We begin with a helical minibinder of 91 residues, lying against its target, a putative restriction endonuclease domain-containing protein from Actinomycetes. Everything said here about binding comes from computed structure predictions, with nothing measured.

The target sequence is: MSPQRYFHFVTIDLLVTGLRSSVPPDLRVAREMTVVLDSRNGPEPDICVIKAAAKKGLRQTYFEGKDVVLAVEVISPESEARDRLTKTHKYAAAGIRYYWVVEMAEPDDYPVVEVFELSEKSGTYRSTGIHRDRLKVDKPYPIDIDLTAIDNL

The starting design is: GIELFSSDAARRRVVAEVLDFNRTEIDDPEARALMDQYADAMARRENERAVELHRRLLARFKDEGGAEFYLFLRAIAYRVPGLYRAVLRGL

Predicted starting complex, target first:
């Protein structure tokens, strides 16, 4: 399935805007960039937050997993459940501390965001909350996004 | 009664996917048994039992280093209208 729903694109726009509104100077927000985890694994998260020092120039085609603080996936019901498991495992193995999974809620079609944090004890992600209407967290930095603002896009 | 699936074909595809996932990804014998019971409940159209088992499996994987399995089950429910309404909407 090559085409993405309009929901996918406008949700990415909403979240990127929200992330950038409070991003500290030592971090940067990027979208749809390859994150190289090892020689065989370079997934492309829909959005990532990276260490600012990892930005080397406009010709750059990838970031290394060690420089990624947050990976965000905006998923659809059509995506395979195993693919979600595969990406989740890869991000955890790379040590990416924060991971968001974003779904379209029924019936209103607003995004719902589940926030995960990597557990250093288990080496796997742990859900820290499911956010509807408003996504307000203090990690990886203070973020406060009105998820219903998608109506204005 | 709760109606979970839009068609028998959708039910069969999900049952097969869950059985394949269980066979290839889950090593813990207790978790494997629960996943088998879940697939069986869906296959037999025991819908309330399937919802209960789905909730139990989500809870089991959420905090015990099983996030990949938790997200697999979330994705199954996201695709299955009756499971979405019964399980995910209240999360």
């Amino acid at each position: 399935m090559s085409p993405q729903r309009y929901f996918h694109f406008v949700t990415i726009d909403l979240l990127v805007t929200g992330l950038r509104s409070s991003v500290p100077p030592d971090l940067r927000v990027a979208r749809e960039m390859t994150v190289v985890l090892d020689s065989r694994n370079g997934p492309e998260p829909d959005i990532c937050v990276i260490k600012a020092a990892a930005k080397k120039g406009l010709r750059q085609t990838y970031f290394e997993g060690k420089d990624v603080v947050l990976a965000v996936e905006v998923i659809s019901p059509e995506s395979e459940a195993r693919d979600r498991l595969t990406k989740t495992h890869k991000y955890a193995a790379a040590g990416i501390r924060y991971y968001w999974v974003v779904e379209m809620a029924e019936p209103d079609d607003y995004p719902v965001v589940e926030v995960f944090e990597l557990s250093e004890k288990s080496g796997t992600y742990r859900s820290t909350g499911i956010h509807r209407d408003r996504l307000k967290v203090d990690k990886p930095y203070p973020i406060d996004i009105d998820l219903t603002a998608i109506d204005n896009l | 009664g709760i109606e979970l699936f839009s068609s028998d074909a959708a039910r069969r595809r999900v049952v097969a996917e869950v059985l394949d996932f269980n066979r290839t990804e889950i090593d813990d014998p207790e978790a494997r048994a629960l996943m088998d019971q879940y697939a069986d409940a869906m296959a037999r159209r025991e819908n309330e039992r399937a919802v209960e088992l789905h909730r139990r499996l989500l809870a089991r994987f959420k905090d015990e280093g099983g996030a990949e399995f938790y997200l697999f089950l979330r994705a199954i429910a996201y695709r299955v209208p009756g499971l979405y309404r019964a399980v995910l909407r209240g999360l």

The binder's fourth helix supplies most of the interface, with Leu71 against target Arg84, Thr88, Val101 and Phe116, and Arg74 pairing with target Glu103 and Glu114. Alongside, the first helix meets target Arg82 through Asp20, Thr24 and Glu25. We compare each variant with the best so far, the working design.

F72Y, in the fourth helix, gives a predicted gain. The phenylalanine rests on target Ala81, and tyrosine keeps that contact while also reaching Arg82. Its hydroxyl may suit this polar neighbourhood better than a bare ring. We keep the substitution.

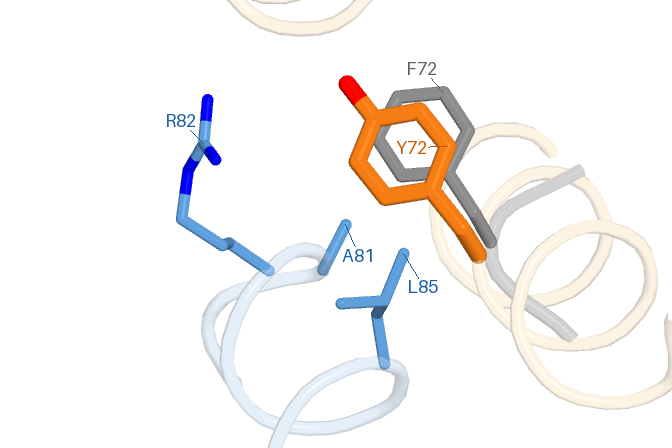
F72Y beside target Ala81, Arg82 and Leu85, with the old side chain gray, the new one orange and target residues blue. In every panel, a dashed line is a polar contact in that particular model; the text goes by what most predictions agree on, which may be fewer bonds.

P81R, in the fifth helix, is expected to help. Proline has no lasting contact with the target, whereas arginine forms a salt bridge with target Glu106, a plausible source of the improvement. Arg81 joins Tyr72 in the working design.

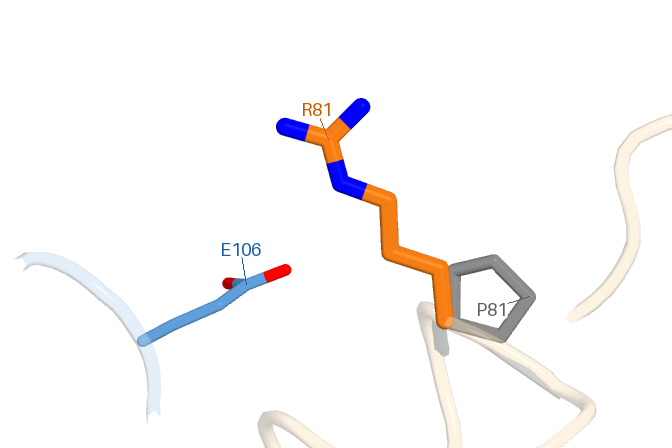
P81R with target Glu106.

A67K, at the start of the fourth helix, brings a large predicted loss. Alanine tucks against target Phe116 and Tyr125, and with lysine the binder can no longer be placed reliably. A long, charged side chain probably cannot fit where a methyl group meets aromatic rings. Ala67 stays.

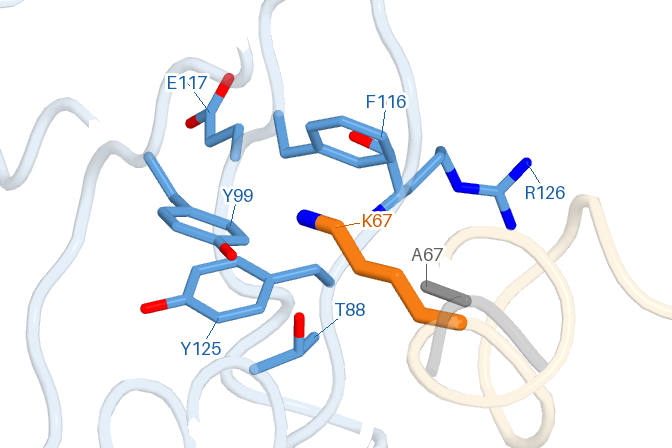
A67K overlaid on the working design's pose, with target Thr88, Phe116 and Tyr125.

Next door, E68V is expected to hurt badly. Glutamate lies along target Leu85 and Thr88, while the valine variant has no dependable binding arrangement. Valine is shorter, uncharged and less comfortable in a helix, and any of these could matter.

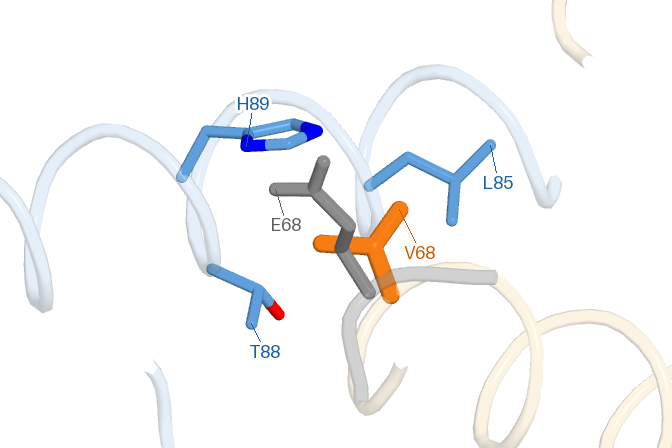
E68V with target Leu85, Thr88 and His89.

With E68D+Y78F, we see a large predicted loss. Aspartate shortens the side chain that meets target Leu85 and Thr88. Phenylalanine removes the hydroxyl from binder Tyr78, which hydrogen-bonds to the target backbone at Ile75 and Met104. Both look conservative, yet the modelled complex becomes uncertain, and we cannot divide the blame.

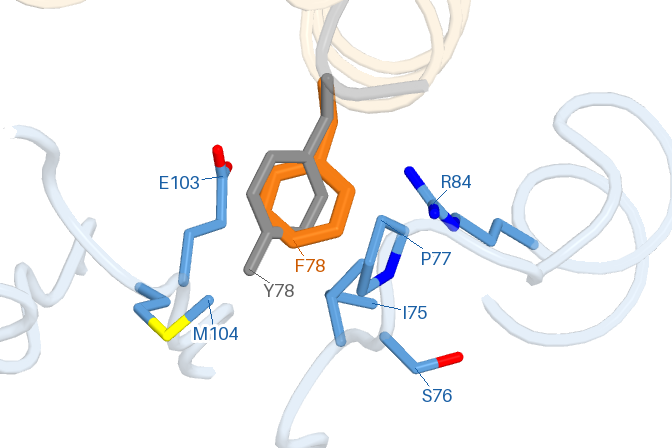
Y78F with target Ile75, Pro77, Glu103 and Met104.

G66L, in the loop before the fourth helix, leaves predicted binding about the same. Neither glycine nor leucine steadily engages the target, so the added bulk seems merely tolerated. The working design is unchanged.

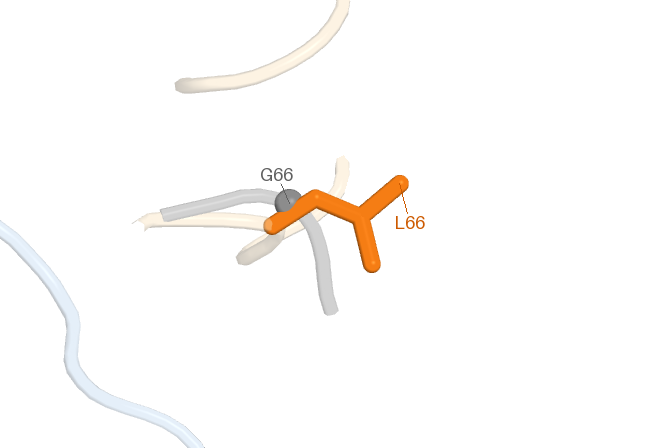
G66L, with no target residue near enough to draw.

For D20A+Y70E, the predicted loss is large. Binder Asp20 forms a salt bridge with target Arg82, while Tyr70 leans on target Phe116 and hydrogen-bonds to Glu114. The variant's placement is unreliable. Alanine gives up a charge pair, and glutamate would replace a ring with a negative charge near Glu114, so either could be responsible.

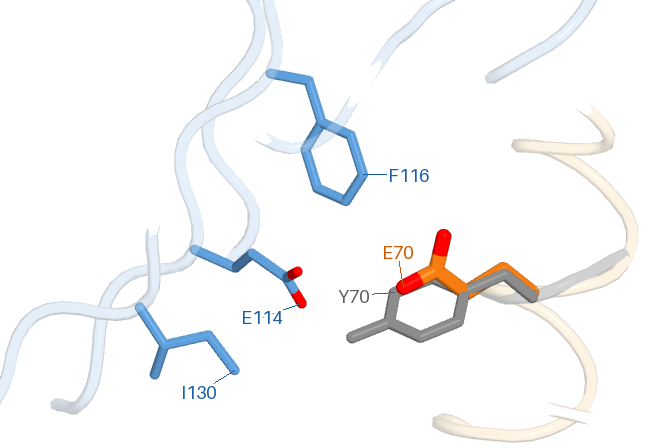
Y70E overlaid on the working design's pose, with target Glu114, Phe116 and Ile130.

Y78I+R81K is expected to hurt greatly. Isoleucine still meets target Ile75, Pro77 and Glu103, but loses Ser76 and the tyrosine's hydrogen bonds to the backbone. Lysine, although positive, does not maintain arginine's bridge to target Glu106. Both losses may contribute, and we take neither substitution.

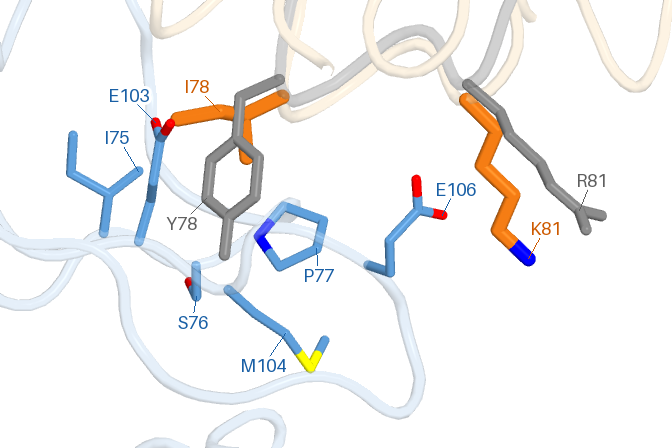
Y78I+R81K with target Ile75, Pro77, Met104 and Glu106.

F21L+G66L produces a large predicted gain. In the first helix, Phe21 sits against target Leu85, whereas Leu21 only grazes it and Arg82. Leu66 now brushes target Tyr125, where glycine had no steady contact. Elsewhere, binder Asp63 gains a backbone hydrogen bond with target Arg126, while binder Ile76 leaves target Ala81 and binder Arg81 loses its salt bridge.

Since G66L alone made little difference, F21L probably matters, by itself or in combination. The smaller side chain may let the binder settle differently, though these light contacts do not explain so large a change. Both substitutions enter the working design.

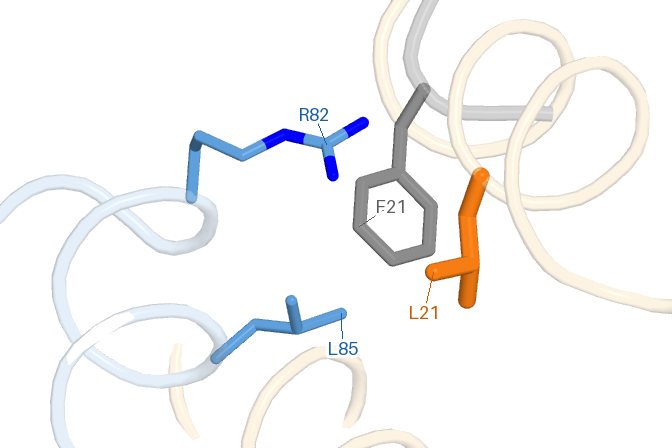
F21L with target Arg82 and Leu85.

E64D+E68Q leads to a large predicted loss. Glu64, in the third helix, only skims target Arg126, while Glu68 lies against target Leu85 and Thr88. The variant gives no trustworthy arrangement to inspect. Glutamine keeps glutamate's length without its charge, so charge may matter at position 68, but the accompanying substitution prevents a firm conclusion.

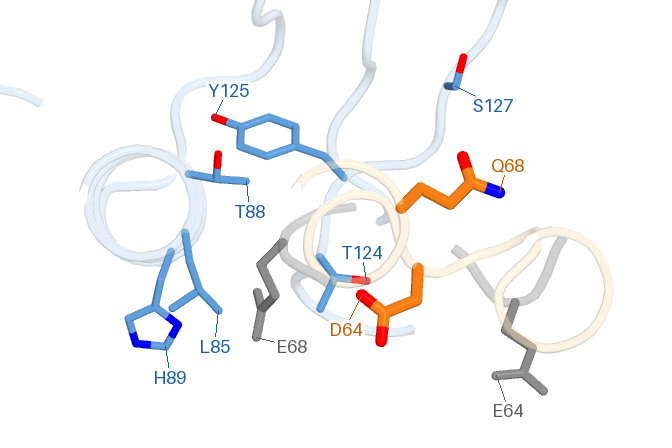
E64D+E68Q overlaid on the working design's pose, with target Leu85, Thr88, His89 and Tyr125.

E64D+A67G is expected to hurt severely. Asp64 trades the light touch on target Arg126 for hydrogen bonds to Ser119 and Ser122. Gly67 loses alanine's contact with target Phe116 and only grazes Thr124 and Tyr125. Other contacts appear, including binder Arg81's bridge, but binder Lys62 parts from target Glu114 and Ser127, and Asp63 from target Arg126. The new contacts apparently fail to repay those lost.

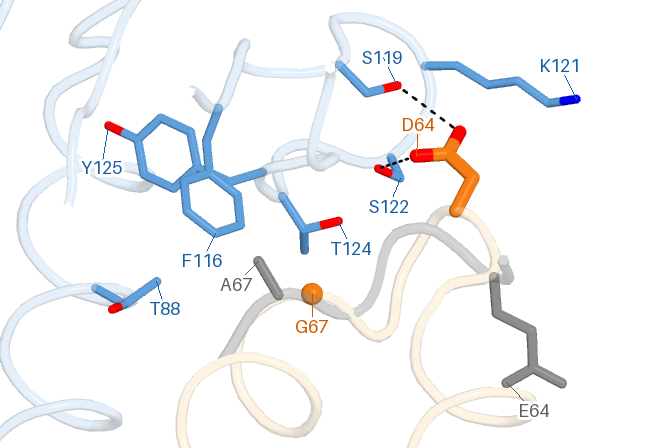
E64D+A67G with target Phe116, Ser119, Ser122 and Tyr125.

A67G alone gives a large predicted loss. Glycine makes a backbone-to-backbone hydrogen bond with target Tyr125, but the methyl group against Phe116 and Tyr125 is gone, as are the links from binder Lys62 to target Glu114 and from Asp63 to target Arg126. This substitution could thus account for the previous result, perhaps through poorer packing and a more flexible helix. We retain alanine.

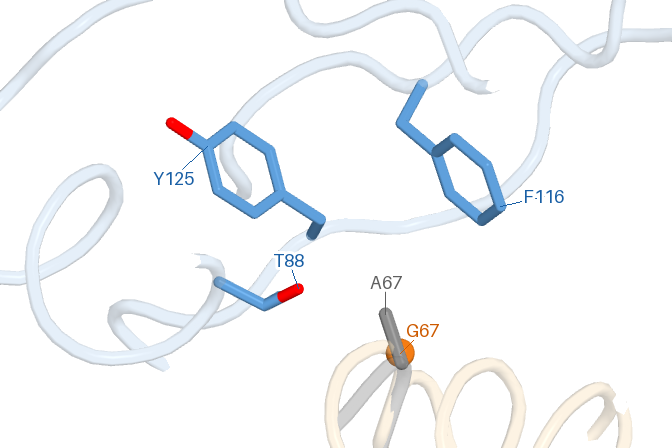
A67G with target Thr88, Phe116 and Tyr125.

L21W+R89N comes out as a large predicted loss. Binder Leu21 lightly meets target Arg82 and Leu85, and Arg89, in the terminal loop, just reaches target Glu106. After substitution, the binder's position is uncertain. Crowding by tryptophan would fit the earlier result with leucine, but R89N may also contribute.

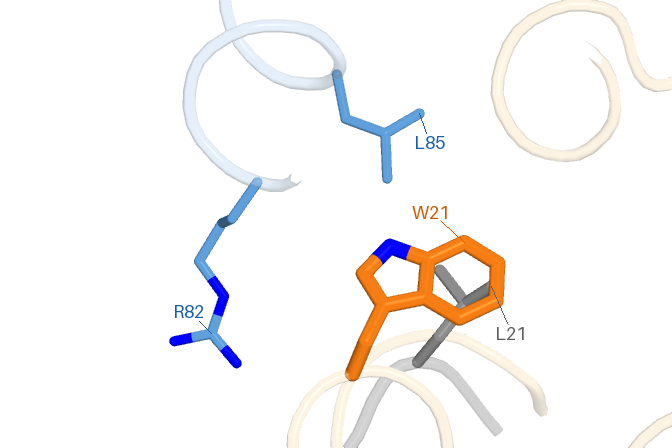
L21W with target Arg82 and Leu85.

E48D, in the third helix, is predicted to be roughly neutral. Neither acid holds a contact with the target. Binder Arg81 regains its bridge to target Glu106 without evident benefit, suggesting that this pair counts for little in the present design. We keep Glu48.

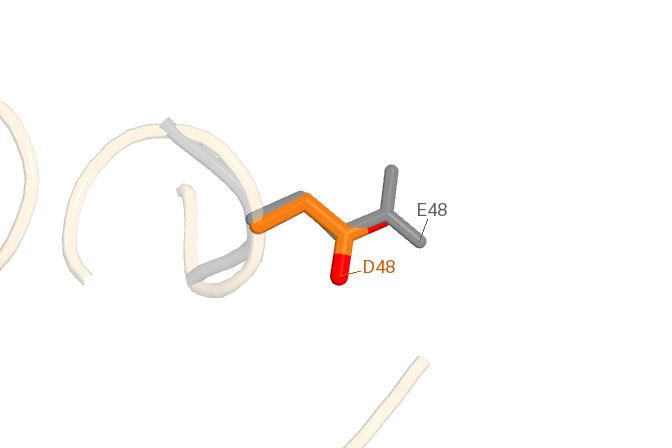
E48D, with no target residue near enough to draw.

A10Q, in the first helix, makes no appreciable difference to expected binding. Neither alanine nor glutamine has a steady partner on the target, which probably explains the indifference. Ala10 remains.

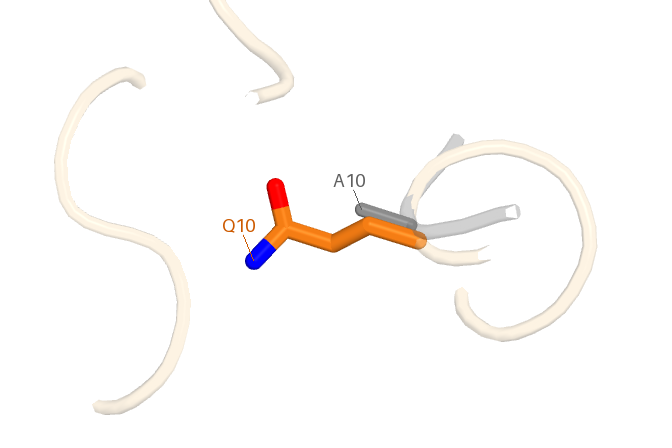
A10Q, with no target residue near enough to draw.

Y78I alone results in a predicted loss. Isoleucine preserves contact with target Ile75, Pro77 and Glu103, but gives up Ser76 and the hydrogen bond to Met104's backbone. A new contact between binder Glu68 and target His89 apparently does not compensate. The setback is smaller than with Y78I+R81K, but the working design has changed since then, so we cannot assign the difference to lysine.

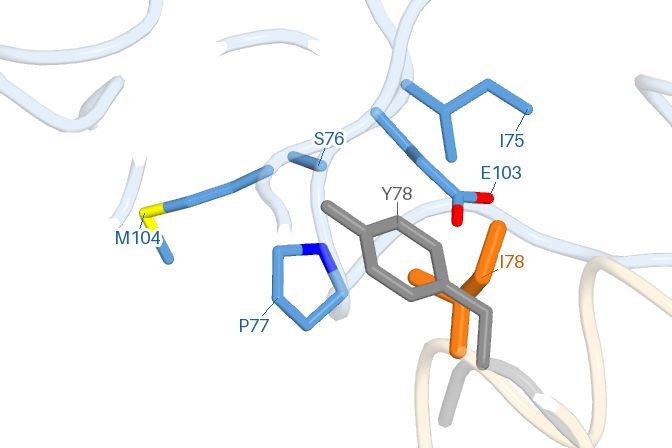
Y78I with target Ile75, Ser76, Pro77, Glu103 and Met104.

The best design overall is therefore F21L+G66L+F72Y+P81R, with a confidently modelled interface and a large predicted gain over the start.

Its sequence is: GIELFSSDAARRRVVAEVLDLNRTEIDDPEARALMDQYADAMARRENERAVELHRRLLARFKDEGLAEFYLYLRAIAYRVRGLYRAVLRGL

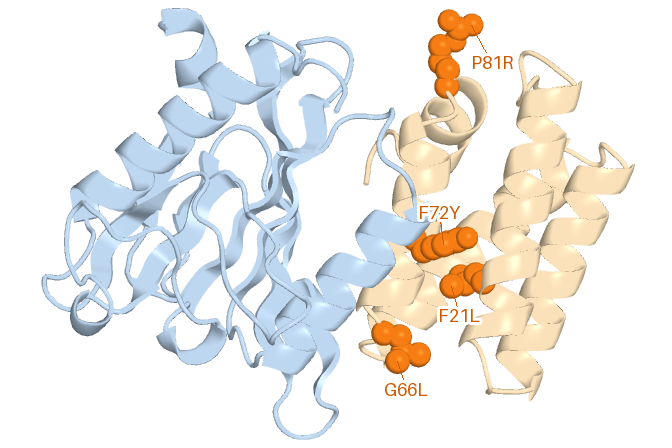
The final complex, with the target pale blue, the binder pale orange and the side chains that differ from the start as orange spheres.

So what does this target want? The predictions favor an interface carried by the binder's fourth helix. Position 67 suits alanine against target Phe116 and Tyr125, with both lysine and glycine faring far worse. Position 68 appears to prefer glutamate, although only valine was tried there alone. Tyrosine is favored at 72, where it reaches target Arg82, and at 78, where it combines ring packing with a hydrogen bond to the target backbone. Binder Tyr70 and Leu71 cover target Phe116, and binder Arg74 and Lys62 meet the target's acids, though none of these was tested individually.

Around that helix, the modelled interface keeps binder Asp20 and Glu25 paired with target Arg82, and favors leucine at 21 together with leucine at 66. Arginine at 81 is expected to help when first introduced, although binder Arg85 supplies the bridge to target Glu106 in the final model. The predictions argue against resizing Ala67, replacing Glu68 or Tyr78 and, less certainly, putting a bulky ring at 21 or an acid at 70, while the substitutions away from the interface, at 10 and 48, offer little.